# An antibody Fv against a Sphingomonadales globin

The target is a globin from the bacterial order Sphingomonadales. Its site is mostly helical: an acidic stretch of helix and the loop after it lie beside a second helix, with a hydrophobic patch shared between them.

Target sequence: MADPRSALIQARLERYVAERGDPAAAVLDRFFARYPEARANFARHSPGNPEKLETEMVGNTLYYVMTWFDSPVEARIYFDTSVPQHRVALDVPPDWYRAFIEVTLDEIEAAVPAEGAAEAAAWAEVREALVGLVERNRFV

Starting Fv: VH: QVQLVQSGAEVKKPGASVKVSCKASGYTSTYYISHWVRQAPGQGLEWMGRIVSFSPSTKYAPRLQDRVTMTRDTSTSTVYMELSSLRSEDTAVYYCARDFNKSKEYWGQGTTVTVSS VL: DVVMTQSPLSLPVTLGQPASISCKSSQSFSSERDLRSFNWFQQRPGQSPRRLIYWASKRASGVPDRFSGSGSGTDFTLKISRVEAEDVGVYYCMQNLVDYPTFGQGTRLEIK

Modelled complex:
Amino acid sequence: MADPRSALIQARLERYVAERGDPAAAVLDRFFARYPEARANFARHSPGNPEKLETEMVGNTLYYVMTWFDSPVEARIYFDTSVPQHRVALDVPPDWYRAFIEVTLDEIEAAVPAEGAAEAAAWAEVREALVGLVERNRFV
Amino acid sequence: QVQLVQSGAEVKKPGASVKVSCKASGYTSTYYISHWVRQAPGQGLEWMGRIVSFSPSTKYAPRLQDRVTMTRDTSTSTVYMELSSLRSEDTAVYYCARDFNKSKEYWGQGTTVTVSS
Amino acid sequence: DVVMTQSPLSLPVTLGQPASISCKSSQSFSSERDLRSFNWFQQRPGQSPRRLIYWASKRASGVPDRFSGSGSGTDFTLKISRVEAEDVGVYYCMQNLVDYPTFGQGTRLEIK
């Protein structure tokens, strides 16, 4: 059975996209404003096409935001695998991984007001859940 | 550069169905809304419906909702509009449009559908 | 249905002169956020439509500054400060405020 909170997550993202289009560019602007040095890391690990990797990271974040309530096990497997691997293999500190999630949610929440307390609570719950998955893997 | 390329012109008999495709090139996002708008000869624009790529969700104009179906294939960045139980008044040019954002909107070249006996 | 009524339906204009197109909505746009649901489109002869104005007054990318949109409530106006030959075409207002999008019937702009 689909969790009704998934519909609240999707509705807010639909309003964002209807008003502003694809969030990727705005999210990346926020992220690189906070961590300008991360731009070199993306270039190093995707030579010739860092924009594709950057856009894919936004898309992945949005996928887990949208599917959290219906598929939390999929998100746990993904973050439990990728956070330690990115730290060790790609020199990505967990702070950047966490910030990427936070700036993605910040962009959408700043641009589109929540419609009612239930929608605001669902979005806050997803933020806490995904940040928690990064944090539980910080020292693994 | 982004381009929307629609499938070719169709000639159909009344009662048949038509399925028009609209493929984006140069566009990497899976987070978009695609609209379909049609224009009968010498007439104005009529909004038919839209599909949200990521939900997915659809919304159709009430006059068409019993006959129109919109689908998408995110792996090929393609959207489809199918109109069934065709009538002569469905003769029109069918346009797809896709919002990158409100200041940059892309339109397909149009697909002529002719419904004749 | 929200009915969008344009006037005039035919607008012959002398090259270099201003042009003004009116659109009246059967539904009021009563707030600033409502105005984000009002648009103008242009369709040049033989071409696909394109968005000209969004959020009632903002020009889409590549639209010259001789185009401007204004209005609130039920009354909206598209102005062209100096008509050029490339401006020939049909102009449509469109609302996406209530129920589903609807277009005005169109205003055909021609050079005298």

All structures and binding effects described here are computed, not measured. Antibody residues carry H: or L: for the heavy or light chain, and unprefixed residues belong to the globin. Numbering is sequential along each chain. Each variant is built on the incumbent, the best design so far, and compared with it.

## CDR-H2 and the Glu14 helix

The first variant pairs H:S55T with H:S57I and is a far poorer predicted binder than the starting design. Both original serines hydrogen-bond to Glu14. Threonine keeps a hydroxyl, isoleucine has none, and both branch close to the backbone. Crowding is possible, but the variant cannot be placed reliably on the target, so the cause stays open.

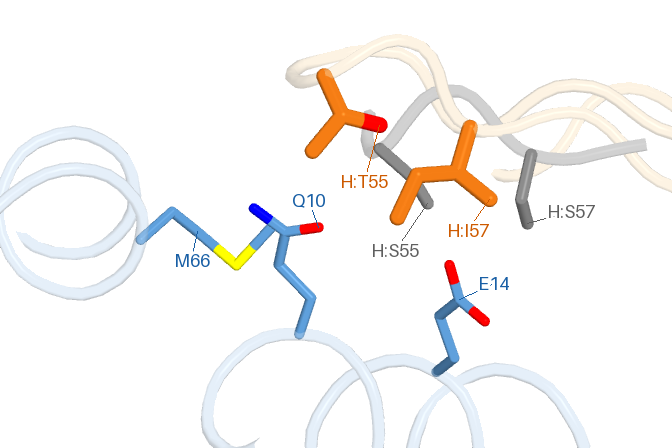
H:S55T and H:S57I near Gln10, Glu14 and Met66, with old side chains in gray, new ones in orange and target residues in blue. Each close-up shows one of several predicted models, with close polar atoms joined by dashes; the text counts only contacts that most of the models share.

With H:V52R and H:F54I, predicted affinity is much lower. In the incumbent, H:Val52 rests against Glu14, while the H:Phe54 ring covers Leu13, Glu14, Val17 and Met66. No dependable pose emerges for the variant. Isoleucine may cover that patch poorly, or arginine may be too large for the valine's place despite its complementary charge.

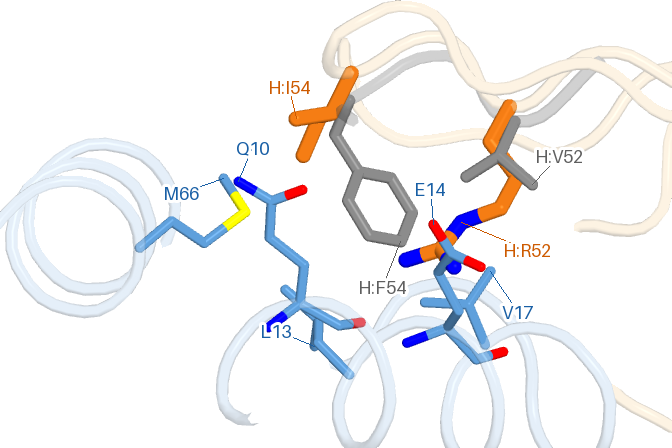
H:V52R and H:F54I, overlaid on the earlier pose, beside Leu13, Glu14, Val17 and Met66.

## The heavy-chain loops across both helices

H:T30R is computed to be favorable and enters the incumbent. The threonine in CDR-H1 has no persistent contact with the target. Arginine reaches the second helix, lying against Gly59 and hydrogen-bonding to Asn60 and the Glu56 backbone. Its length and polar tip appear to recruit a surface that threonine cannot reach.

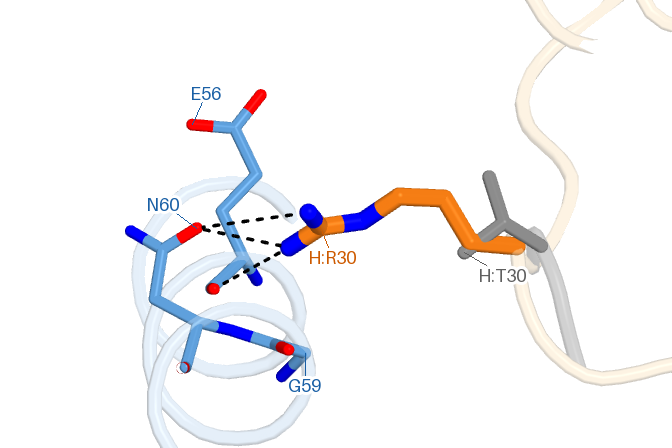
H:T30R with Glu56, Gly59 and Asn60.

Combining H:F54R and H:S57Y makes the modelled interface deteriorate sharply. The first mutation puts a charge where phenylalanine meets a largely hydrophobic patch, and the second replaces a small partner of Glu14 with a bulky ring. Either could be responsible, and the variant's placement is too uncertain to reveal new contacts.

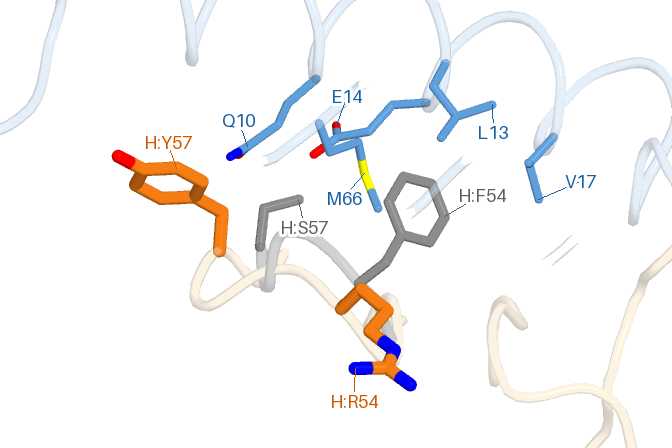
H:F54R and H:S57Y, overlaid on the earlier pose, near Leu13, Glu14, Val17 and Met66.

H:Y31F with H:N101R leaves predicted affinity about the same, and neither is kept. Phenylalanine retains the tyrosine's contacts with Leu13, Gly59, Leu62 and Met66 and adds Asp22, but gives up hydrogen bonds to the Gly59 and Tyr63 backbones. H:Arg101 lies along Arg20 and bonds to its backbone, where asparagine had no lasting contact. The effects may each be small, or they may cancel.

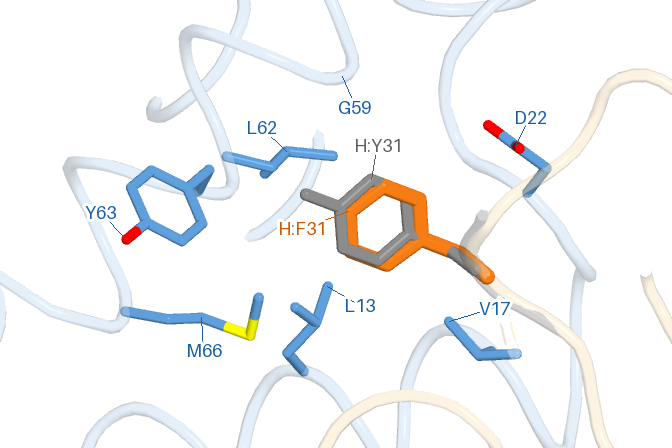
H:Y31F among Leu13, Asp22, Gly59, Leu62, Tyr63 and Met66.

## Around Glu14 and Glu19

The variant carrying H:S57G and L:R36Y is computed to be strongly unfavorable. Glycine removes a hydroxyl that bonds to Glu14 and may loosen CDR-H2. Tyrosine cannot reproduce the salt bridge from L:Arg36 to Glu19, although it removes a positive charge near Arg20. Without a trustworthy pose, these contributions cannot be separated.

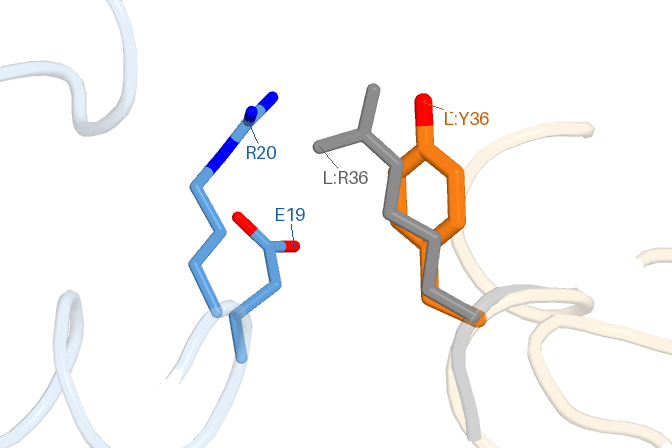
L:R36Y, overlaid on the earlier pose, beside Glu19 and Arg20.

H:S55T alone is computed to be roughly neutral, so the incumbent stands. The serine's hydrogen bond to Glu14 gives way to glancing contact with Gln10 and Glu14, and H:Ser57 also loses its bond to Glu14. In possible compensation, H:Arg50 forms a salt bridge with Glu14 and H:Tyr27 bonds to the target's Thr55. This points to H:S57I, alone or in combination, as the first variant's problem, though probably through more than a lost hydrogen bond.

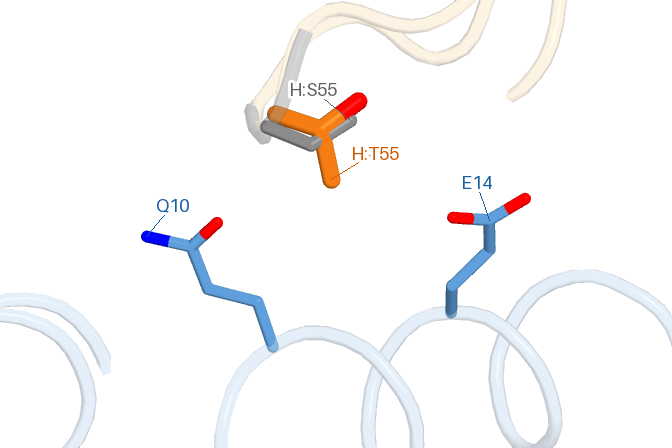
H:S55T beside Gln10 and Glu14.

## The Asp22 loop and its neighbors

With H:V52P and H:F100P, the modelled interface improves, and both prolines are carried forward. H:Pro52 only grazes Glu14, against which valine rested. H:Pro100 makes a backbone-to-backbone hydrogen bond with Asp22, which H:Phe100 makes in the starting design but not in the incumbent.

The backbones of H:Arg30 and H:Tyr31 also bond to Asp22, and H:Arg50 pairs with Glu14, while H:Arg30 releases Glu56. Proline restricts the backbone, so better-seated loops are a plausible explanation, but neither mutation can be credited separately.

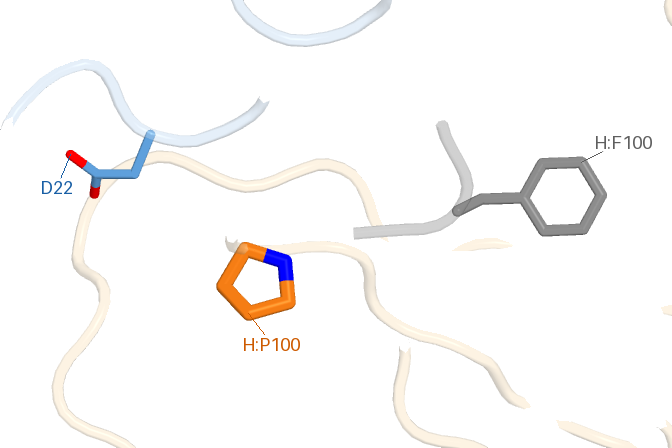
H:F100P at Asp22, with the old binder overlaid on the new pose.

H:S29Y together with H:N101R gives a far poorer predicted binder. Tyrosine contacts Asp22 just as serine does. Arginine merely brushes Gly21, whereas asparagine skims Arg20, Gly21 and Asp22. The bond to Arg20 seen in the earlier H:N101R variant is absent, but these modest contact changes do not explain so large a loss.

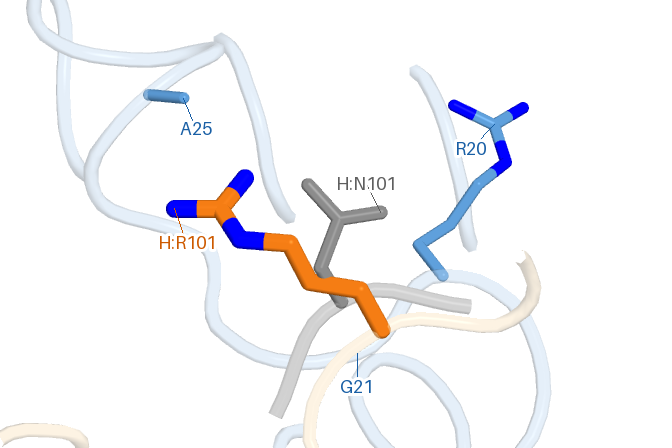
H:N101R near Arg20, Gly21 and Ala25.

Predicted affinity is lower with H:R30L. Leucine preserves the backbone bond to Asp22 but loses the Gly59 contact and the hydrogen bond to Asn60, and neighboring H:Tyr31 loses touch with Met66. This single mutation suggests that the position needs reach and a hydrogen-bonding tip, which hydrophobic bulk does not supply.

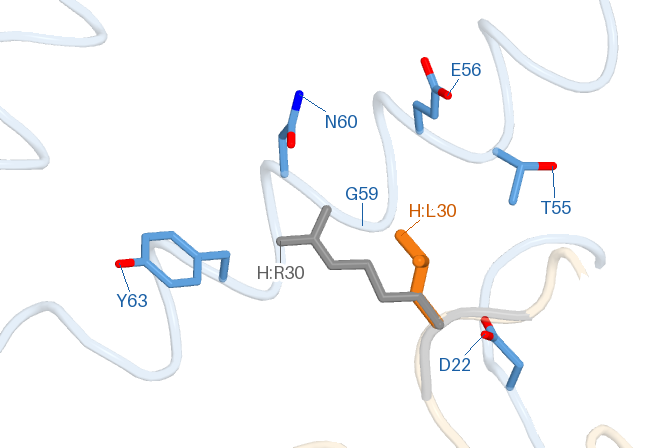
H:R30L with Asp22, Glu56, Gly59 and Asn60.

## The light chain at Glu19

H:S29K with L:R36W is computed to be unfavorable. Lysine keeps the serine's contact with Asp22 without forming a salt bridge. Tryptophan still lies against Glu19 but cannot pair with its charge as arginine does. L:Arg33 also loses its Glu19 salt bridge and its bond to the Ala111 backbone, while the L:Trp55 hydrogen bond moves from the backbone of Glu19 to its side chain. Poorer charge pairing may account for the result, although H:S29K could contribute.

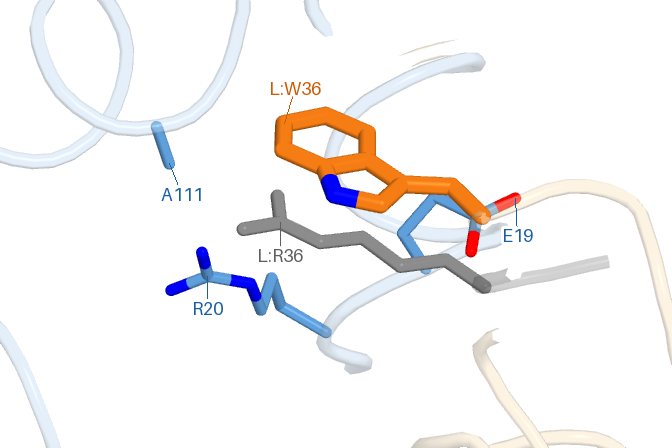
L:R36W near Glu19, Arg20 and Ala111.

## The heavy-chain core and CDR-H3

Pairing H:Y31F with H:S55T leaves the predicted affinity essentially unchanged, and the incumbent stays. Phenylalanine loses Met66 and the bonds to the Gly59 and Tyr63 backbones, but keeps the other contacts and gains Pro23. Threonine retains the serine's Gln10 contact and Glu14 bond and also nestles against Glu14. Both H:Y31F variants suggest that the hydroxyl is dispensable, though neither tests it alone.

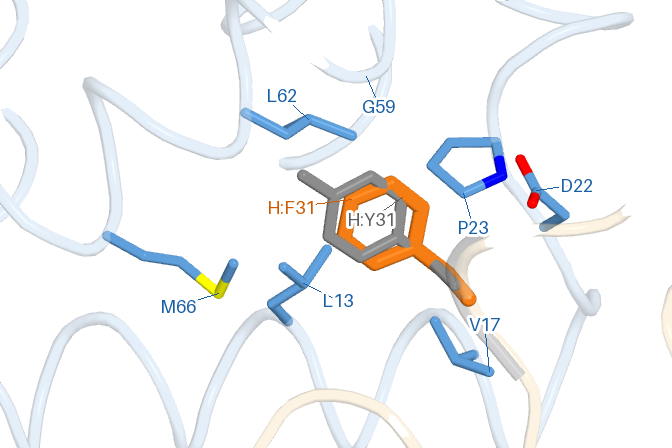
H:Y31F among Leu13, Asp22, Pro23, Gly59, Leu62 and Met66.

The modelled interface deteriorates with H:R30T and H:P100L. Like leucine before it, threonine at H:30 keeps only the backbone bond to Asp22, and H:Tyr31 again parts from Met66. H:Leu100 loses the proline's bond to Asp22 and finds no stable partner, although H:Lys102 gains contact with Gly21. Removing the arginine probably contributes, leaving the proline's share uncertain.

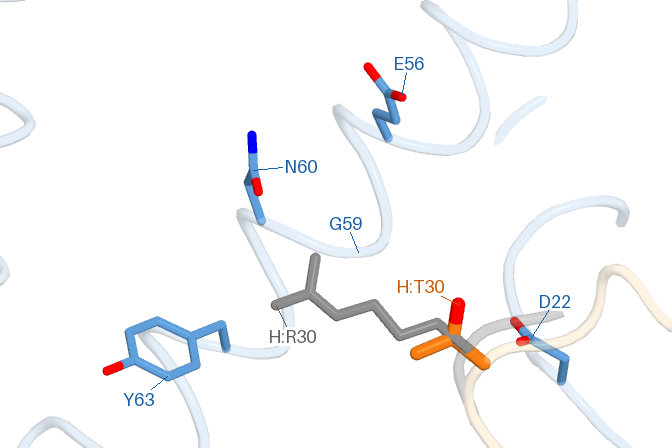
H:R30T with Asp22, Glu56, Gly59 and Asn60.

H:S55T with H:D99L yields a better predicted binder and becomes the incumbent. Threonine again adds close contact with Glu14 while keeping the hydrogen bond. H:Leu99 only brushes Ala18, much as aspartate brushed Gly21, but the rest of CDR-H3 rearranges. H:Pro100 trades its Asp22 bond for contact with Arg20 and Gly21, and H:Asn101 replaces H:Lys102 in bonding to the Ala18 backbone. L:Arg33 loses its salt bridge to Glu19.

Since H:S55T is about neutral alone in an earlier incumbent, H:D99L may act indirectly, reshaping the loop or removing negative charge near an acidic surface. It is never tested alone, so the gain belongs to the pair.

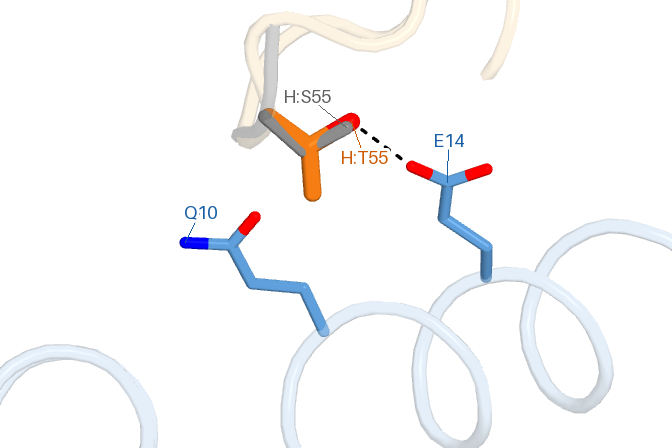
H:S55T with Gln10 and Glu14.

## The whole interface

The best design overall carries H:T30R, H:V52P, H:S55T, H:D99L and H:F100P. It is a far better predicted binder than the starting Fv, and its interface is modelled with confidence.

Final Fv: VH: QVQLVQSGAEVKKPGASVKVSCKASGYTSRYYISHWVRQAPGQGLEWMGRIPSFTPSTKYAPRLQDRVTMTRDTSTSTVYMELSSLRSEDTAVYYCARLPNKSKEYWGQGTTVTVSS VL: DVVMTQSPLSLPVTLGQPASISCKSSQSFSSERDLRSFNWFQQRPGQSPRRLIYWASKRASGVPDRFSGSGSGTDFTLKISRVEAEDVGVYYCMQNLVDYPTFGQGTRLEIK

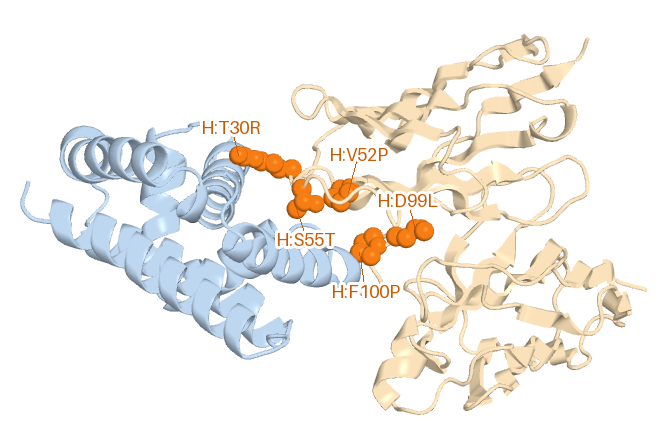
The final complex, with the target in pale blue, the binder in pale orange and side chains that differ from the start as orange spheres.

The predictions favor aromatic rings at H:31 and H:54 over the patch around Leu13 and Met66, and arginine at H:30 to reach Gly59 and Asn60. The arginine has the clearest support from single mutations. Around Glu14 they favor small hydroxyl side chains, serine or threonine at H:55 and serine at H:57, backed by H:Arg50.

Prolines at H:52 and H:100 and leucine at H:99 are favored in the combinations tested, perhaps for loop shape. In the final model, the CDR-H1 backbone holds Asp22, CDR-H3 follows Ala18 through Gly21, L:Trp55 bonds to Glu19, and L:Arg33 pairs with Glu115.

The predictions argue against threonine or leucine at H:30. On the weaker evidence of paired mutations, they also discourage large side chains at H:29, arginine at H:52, replacing H:Phe54 or H:Ser57, and exchanging L:Arg36 for an aromatic residue.